Client: The target is phage P2 GpU.

Target sequence: MQVGSMGDIPFVVSYGKIRTFSDYGRSGSGRWAKHDLIGRKPVMEFLGPDVEKISMKIQLRTDHGINPESELERLRKMRDTGTVFPFILGGAPVSNNYWMLEDIGENVSYWRAGGKILSVTVDITLTEYSTEEVR

Starting minibinder: GSPLSEESKERSFERFREWARENPEEARRVLEVNKLLRALYAAMDPEDEYVRSSIKGIDRIIEILEEVLAELEAN

Predicted complex (target, then binder):
Amino acid sequence: MQVGSMGDIPFVVSYGKIRTFSDYGRSGSGRWAKHDLIGRKPVMEFLGPDVEKISMKIQLRTDHGINPESELERLRKMRDTGTVFPFILGGAPVSNNYWMLEDIGENVSYWRAGGKILSVTVDITLTEYSTEEVR
Amino acid sequence: GSPLSEESKERSFERFREWARENPEEARRVLEVNKLLRALYAAMDPEDEYVRSSIKGIDRIIEILEEVLAELEAN
Repeated sequence: MQVGSMGDIPFVVSYGKIRTFSDYGRSGSGRWAKHDLIGRKPVMEFLGPDVEKISMKIQLRTDHGINPESELERLRKMRDTGTVFPFILGGAPVSNNYWMLEDIGENVSYWRAGGKILSVTVDITLTEYSTEEVR
Repeated sequence: GSPLSEESKERSFERFREWARENPEEARRVLEVNKLLRALYAAMDPEDEYVRSSIKGIDRIIEILEEVLAELEAN
């Protein structure tokens, strides 16, 4: 079990061990513009590298001192306002860039019955935000 | 290799410090969060390399945040 935070929102990683930064589902790509031409193959224009993205599954659990419903509300607010934050995992910032919360997939499963653990599983997608090189 | 990884970590902590200066109310919240996270790791196996490394990192984050917040209050 490993823990982290998105800004001031704590969470638990559902993958078991928290791995190094290179162990996430991190991806990057080039950006291309397609210019269609009548009767010809399209022209592709390279626009530069795209931002990096991290996809991961996290848990918000009350038995870890986390209030899942409160933290979900804050996560939704971060997504909806475009909040930029440090992403901390395993006691270290995940890169020298900030991050934005692009997408939240709530696969809510929690249970109660006389003191049973309440938890929420969340699929998140984070997008890199560079503080030094905004065009 | 390895030297580049260390430099990347130091730049990450430097950027985190800058963020905290610009966002003091949020930095106070992150400080409380990292104290919570430290307690969670302290309850784990102390022989686990990830646990030890994480506690060191969290202690550093706490130190940075306390330093920044103290600087801002000294104004």

Consultant: All structures and outcomes here are computed rather than measured, with each effect judged by comparing predicted interfaces.

Client: The first step is S12Y, in the binder's first helix. S12 rests against target P93 and hydrogen-bonds to the backbone of S95 and N96. Does the variant show enhanced predicted affinity over the start?

Consultant: No, predicted affinity is diminished. No reliable pose emerges, so the new contacts are unknown, but tyrosine may be too large for a spot where serine reaches the target backbone. The starting design remains the template, the best design so far, on which each step builds.

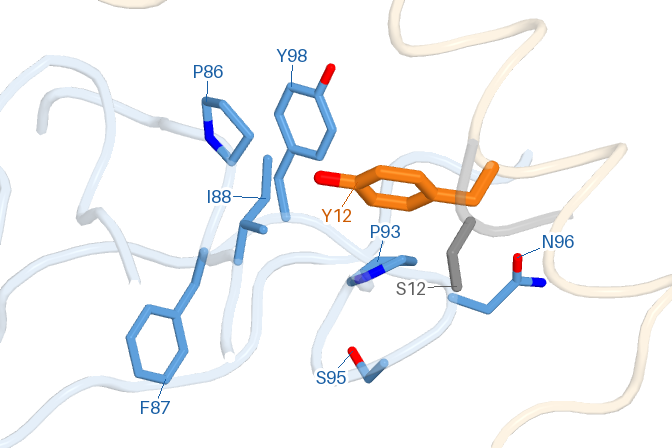
S12Y near target P93, S95 and N96, with the old side chain gray, the new one orange and target residues blue. Dashes in these pictures mark polar contacts in a single prediction; only those that persist from model to model count as bonds in the text.

Client: Next is V30M/L37F, in helix 2. V30 touches target G7 and D8, and L37 touches V3 and G4. Is the pair favourable or unfavourable for binding?

Consultant: Favourable, as predicted, and it becomes the template. M30 contacts target D8 and I88, while F37 spans V3, P10 and H64, though binder Y41 loses its hydrogen bond to the target backbone. The larger hydrophobic side chains probably cover this surface more fully, but neither can be credited alone.

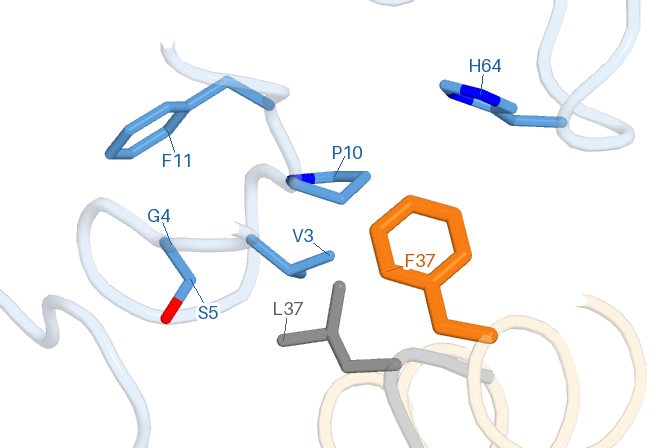
L37F among target V3, G4, P10 and H64.

Client: In helix 3, G57 only grazes target G90 and G91. Does G57S gain or lose affinity compared with the template?

Consultant: Neither; predicted affinity is conserved. Serine lies against target G90 and hydrogen-bonds to its backbone. That bond may only repay the cost of taking the hydroxyl out of water. The template keeps glycine.

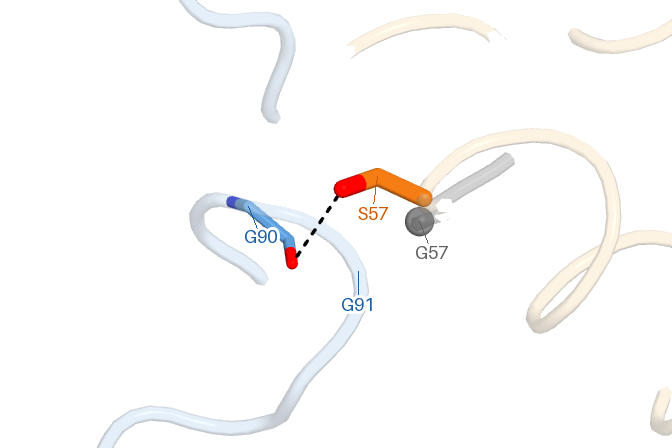
G57S beside target G90 and G91.

Client: R29, in helix 2, forms salt bridges with target D8 and E71, hydrogen-bonds to the D8 backbone and lies against R74 despite their like charges. Would R29K bind more weakly or more strongly?

Consultant: More weakly, the prediction suggests, and the variant cannot be placed with confidence. Lysine keeps the charge, so what matters may be arginine's flat guanidinium group, which can engage several partners at once. R29 stays.

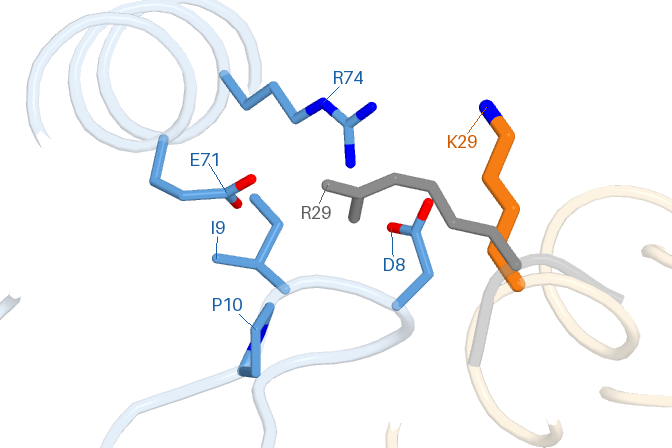
R29K with target D8, E71 and R74.

Client: E26, also in helix 2, sits against target D8. Does E26H cost us anything in binding?

Consultant: No, it gains predicted binding and joins the template. H26 keeps the contact and adds a hydrogen bond to D8. Replacing an acid beside an acid with a hydrogen-bond donor plausibly helps, even though binder R29 loses its salt bridge to D8 and binder F37 leaves target H64.

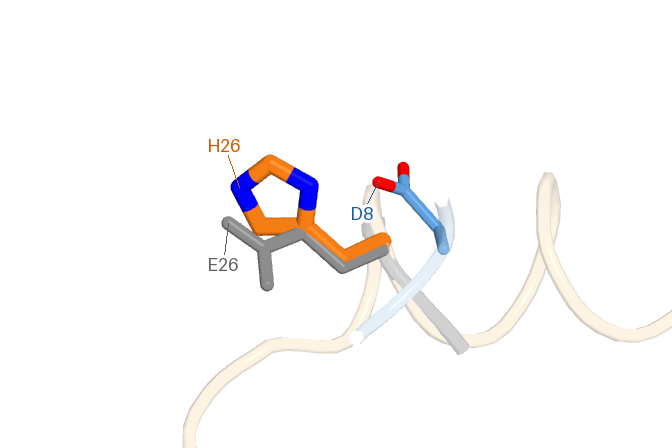
E26H beside target D8.

Client: Binder F37 now touches target V3 and P10. Does F37D show enhanced affinity over the template?

Consultant: No, modelled affinity is diminished, so F37 stays. Aspartate still touches target V3 and forms a salt bridge with R61, but loses P10, and binder M30 and L40 also lose contacts. The salt bridge probably cannot compensate for putting a charge on a hydrophobic patch.

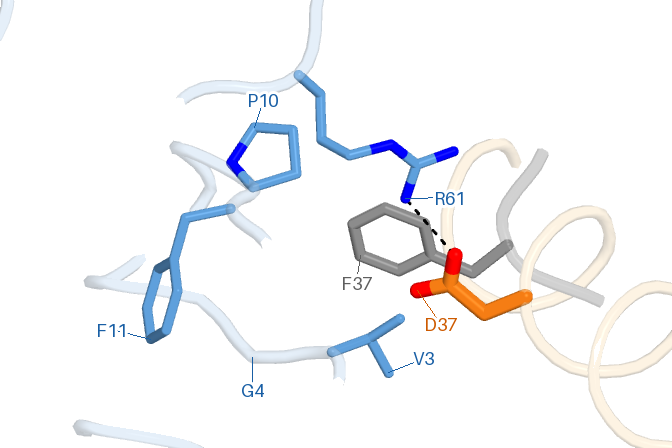
F37D with target V3, P10 and R61.

Client: Y50, in helix 3, hydrogen-bonds to target Q2 and the backbone of M1. Is Y50F favourable or unfavourable?

Consultant: Neither; it looks neutral in the prediction. Without the hydroxyl those bonds go, but the ring contacts target M1, Q2, Y15 and R19, so packing may make up the difference. The template keeps Y50.

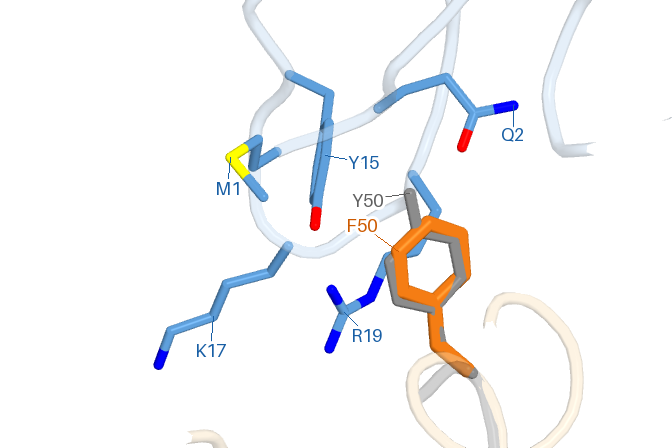
Y50F among target M1, Q2, Y15 and R19.

Client: Binder R29 still bonds to the target's D8 backbone, pairs with E71 and touches R74. Does R29L gain or lose affinity?

Consultant: It loses predicted affinity and is dropped. Leucine retains only a contact with target D8. Taken with the lysine result, this suggests the site needs arginine's reach and polar head, with neither positive charge nor hydrophobic bulk enough alone.

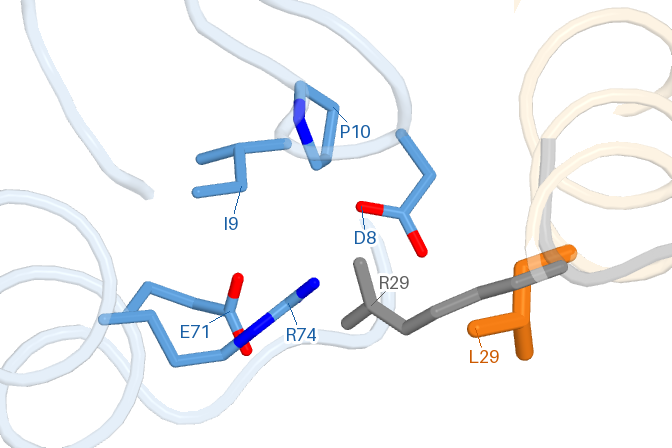
R29L with target D8, E71 and R74.

Client: Back to binder F37, on target V3 and P10. Would F37V bind more weakly than the template, or more strongly?

Consultant: Probably neither; the predictions are roughly equal, and F37 stays. Valine keeps target V3 and loses P10, while binder W19 gains contacts with target V84 and F85. Since valine is tolerated and aspartate is not, hydrophobic character seems to matter more than the ring.

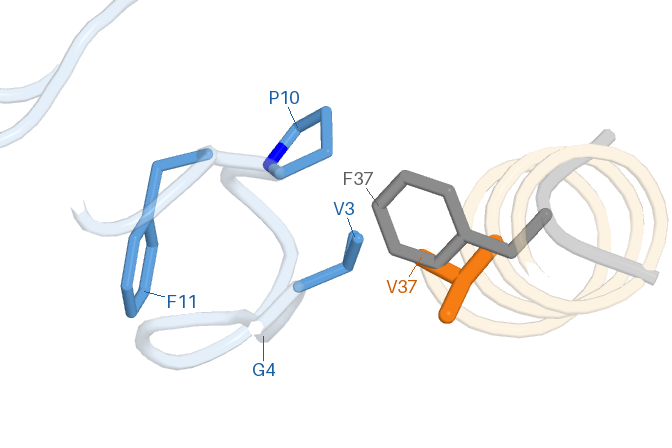
F37V near target V3 and P10.

Client: The next step is S8W/H26W. S8, in helix 1, just brushes target N96, and H26 hydrogen-bonds to target D8. Does the pair cost us anything?

Consultant: Yes, a great deal of predicted binding is lost, and neither mutation is kept. W8 rests on target N96. W26 touches target G7, D8 and P86, bonding to the G7 backbone instead of D8. Binder F16, W19 and R29 each lose a contact, though others appear. Bulk at 26 may unsettle its neighbours, but S8W could share the blame.

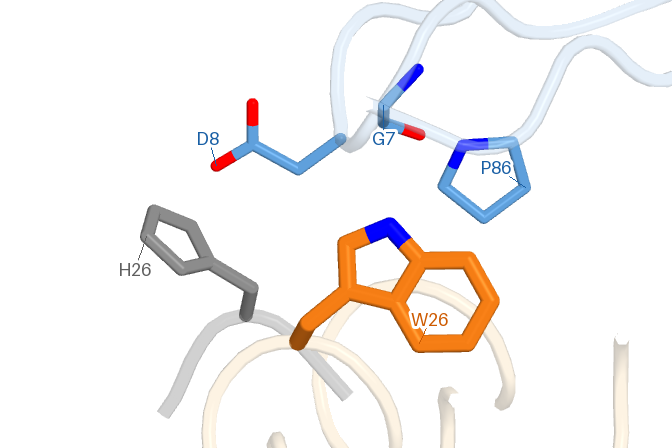
H26W with target G7, D8 and P86.

Client: P46, in a binder loop, makes no consistent target contact. Does P46Q enhance affinity?

Consultant: No, predicted affinity is comparable. Glutamine finds no lasting partner either, as fits a position outside the interface. The template is unchanged.

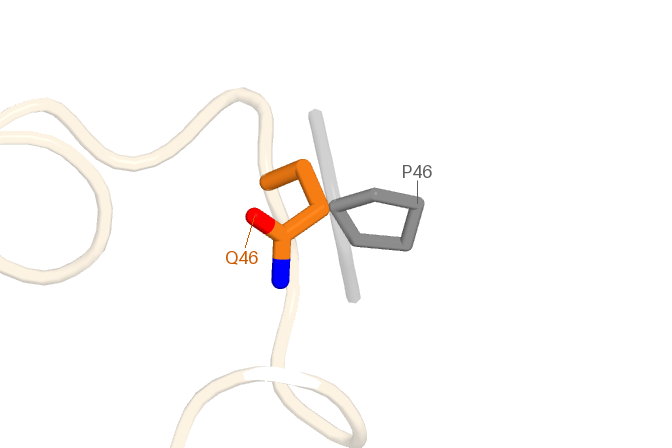
P46Q, with no target residue close enough to be drawn.

Client: R15, in helix 1, lies against target N96 and Y98 and hydrogen-bonds to T131, while its backbone bonds to Y98. Is R15G favourable or unfavourable?

Consultant: Unfavourable for predicted binding, so R15 stays. Glycine keeps only the backbone bond to Y98. The lost side-chain contacts are a likely cause, and glycine's flexibility may also weaken the helix.

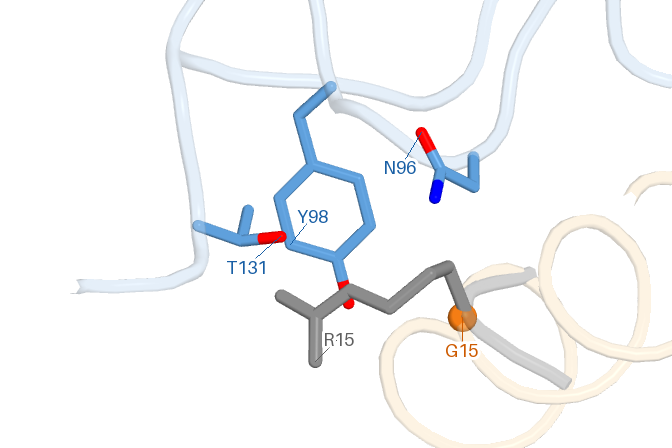
R15G with target N96, Y98 and T131.

Client: Now H26D/I61E. H26 bonds to target D8, and I61, in helix 3, touches target I88 and G91. Does the variant gain or lose affinity?

Consultant: It loses predicted affinity heavily and is discarded. There is no dependable pose to read contacts from. One new acid would presumably face target D8 and the other hydrophobic I88. Either could hurt, and this step cannot separate them.

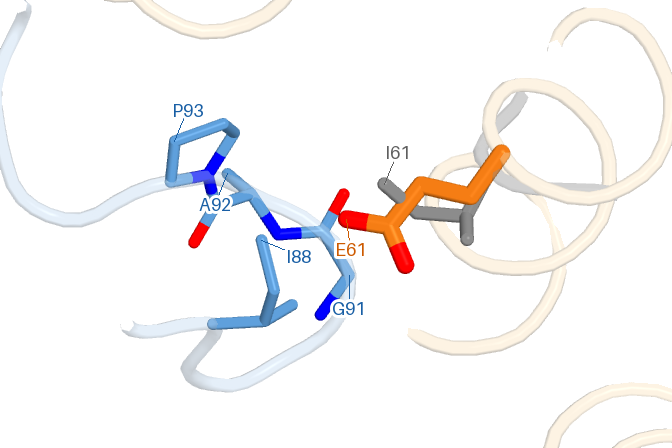
I61E near target I88 and G91, with the variant laid onto the earlier design's pose.

Client: I58, in helix 3, makes only glancing contact with target V3 and G91. Would I58V bind more weakly or more strongly?

Consultant: More strongly, according to the prediction, and V58 enters the template. Valine merely skims target V3, so the contacts do not explain the gain.

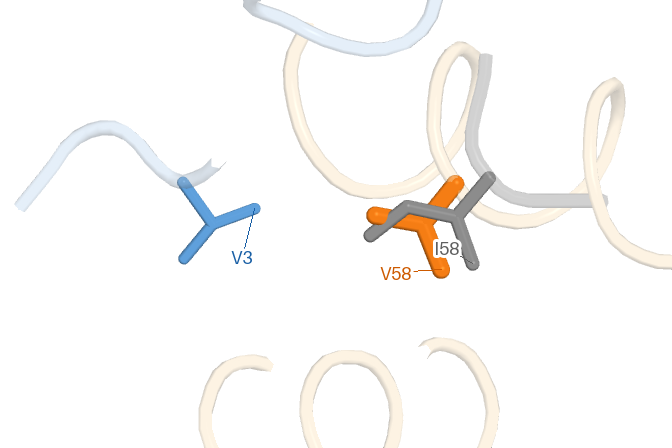
I58V near target V3.

Client: Binder G57 still sits at the edge of contact with target G90 and G91. Does G57T cost us anything?

Consultant: Yes, predicted binding falls sharply, with no trustworthy pose, and G57 stays. Serine was tolerated earlier, so threonine's extra methyl may crowd the target loop, or its branched side chain may suit the helix poorly.

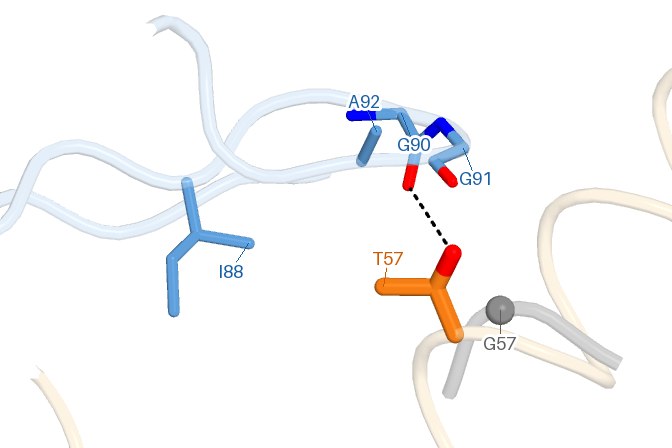
G57T with target I88, G90, G91 and A92.

Client: Next is R29K/Y41F. R29 engages target D8, E71 and R74. Y41, in helix 2, touches target M1 and V3 and bonds to the M1 backbone. Is affinity enhanced?

Consultant: No, computed affinity is greatly diminished, and the template stands. Both new residues keep the packing, and K29 still pairs with target E71, but both hydrogen bonds to the target backbone vanish, which may explain the loss. R29K alone hurt an earlier template; the share due to Y41F is unknown.

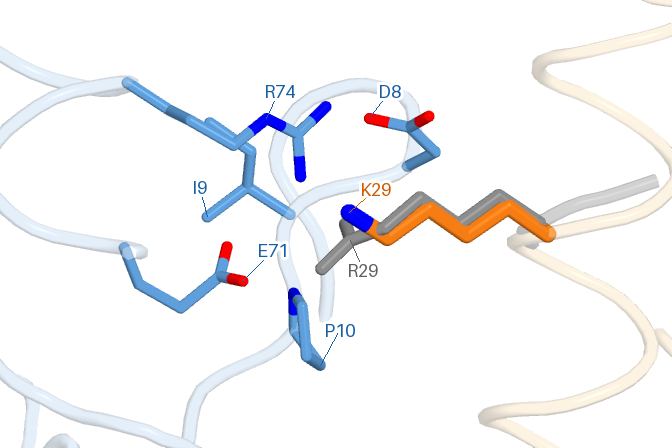
R29K near target D8, E71 and R74.

Client: Is H26D alone favourable or unfavourable? The histidine is still hydrogen-bonded to target D8.

Consultant: Strongly unfavourable in the prediction, so H26 stays. Aspartate touches D8 without the hydrogen bond, bringing two negative charges together. Repulsion is the likely reason, consistent with histidine improving on glutamate. This mutation could account for the H26D/I61E result, leaving the effect of I61E unresolved.

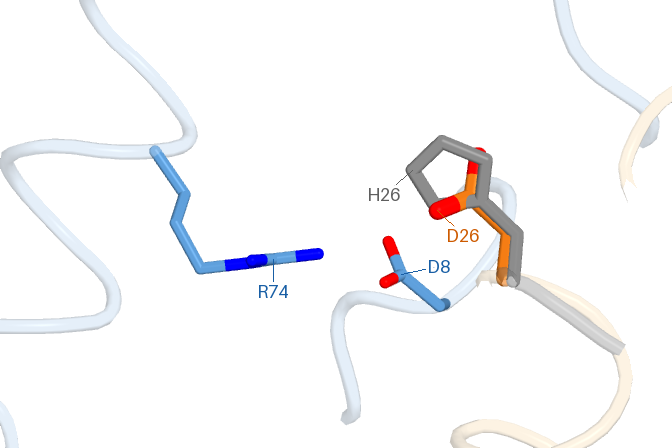
H26D with target D8 and R74.

Client: S2, in the binder's N-terminal loop, has no regular contact with the target. Does S2G gain or lose affinity?

Consultant: Neither; modelled affinity is conserved. Glycine likewise makes no lasting contact, so there is probably little to disturb. S2 stays.

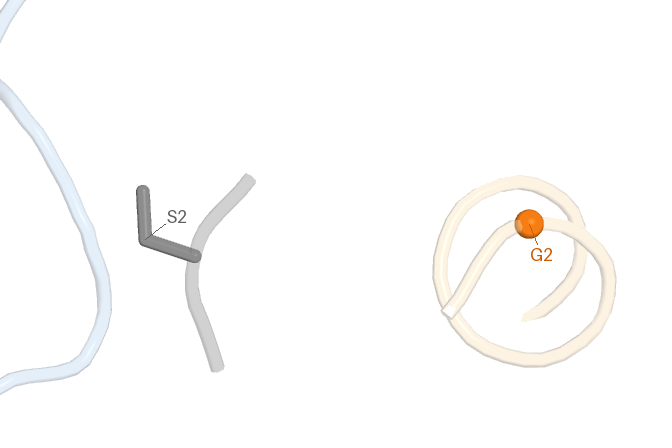
S2G, with the old binder laid onto the new pose and no target residue near enough to draw.

Client: Now N34S/I61L. N34, in helix 2, has no stable target contact, and I61 rests on target I88 and G91. Would the variant bind more weakly or more strongly?

Consultant: It is expected to bind more strongly, and becomes the template. S34 has no stable contact either, and L61 keeps only G91. Elsewhere, binder M30 trades target I88 for S5, binder F37 gains G4 and S5, and binder Y41 leaves M1. Helix 2 may sit better on the target's N-terminal strand, but neither mutation is isolated.

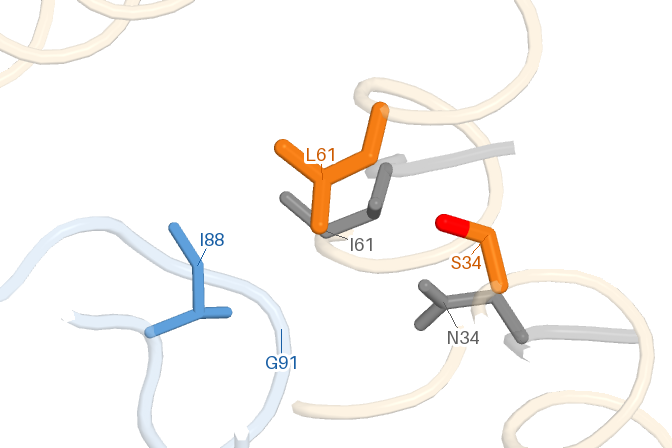
N34S/I61L with target I88 and G91.

Client: Which design is best overall?

Consultant: The one carrying E26H/V30M/N34S/L37F/I58V/I61L. Its predicted binding is far better than the start's, and its interface is modelled with confidence.

Final sequence: GSPLSEESKERSFERFREWARENPEHARRMLEVSKLFRALYAAMDPEDEYVRSSIKGVDRLIEILEEVLAELEAN

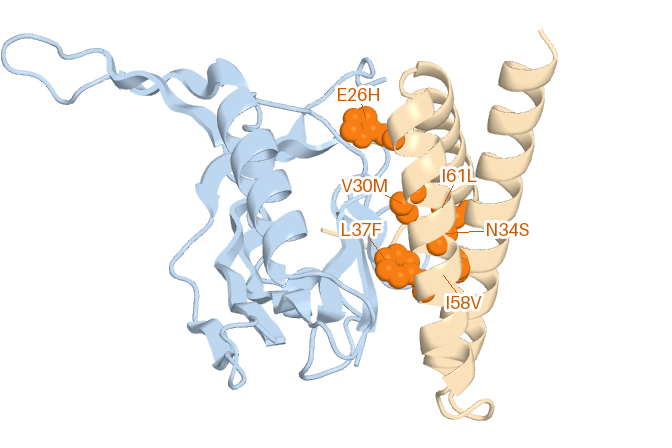
The final complex, with the target pale blue, the binder pale orange and side chains that differ from the start as orange spheres.

Client: What does this target want from a binder?

Consultant: The predictions favour specific polar partners around target D8 and E71: histidine at binder position 26 and arginine at 29. They also favour arginine at 15, reaching target N96, Y98 and T131, and a hydrophobic side chain at 37 against target V3, where phenylalanine and valine both serve. Either tyrosine or phenylalanine suits position 50, and valine is preferred to isoleucine at 58 for no evident reason.

Binder M30, S34 and L61 are supported only as members of pairs. Binder F13, F16 and W19 cover the target's hydrophobic surface around P86, I88, P93 and Y98, though no step tests them.

The predictions argue against acids at binder positions 26 and 37, lysine or leucine at 29, and glycine at 15. They also favour staying small where the binder approaches the backbone of target loops: serine rather than tyrosine at 12, and glycine or serine rather than threonine at 57.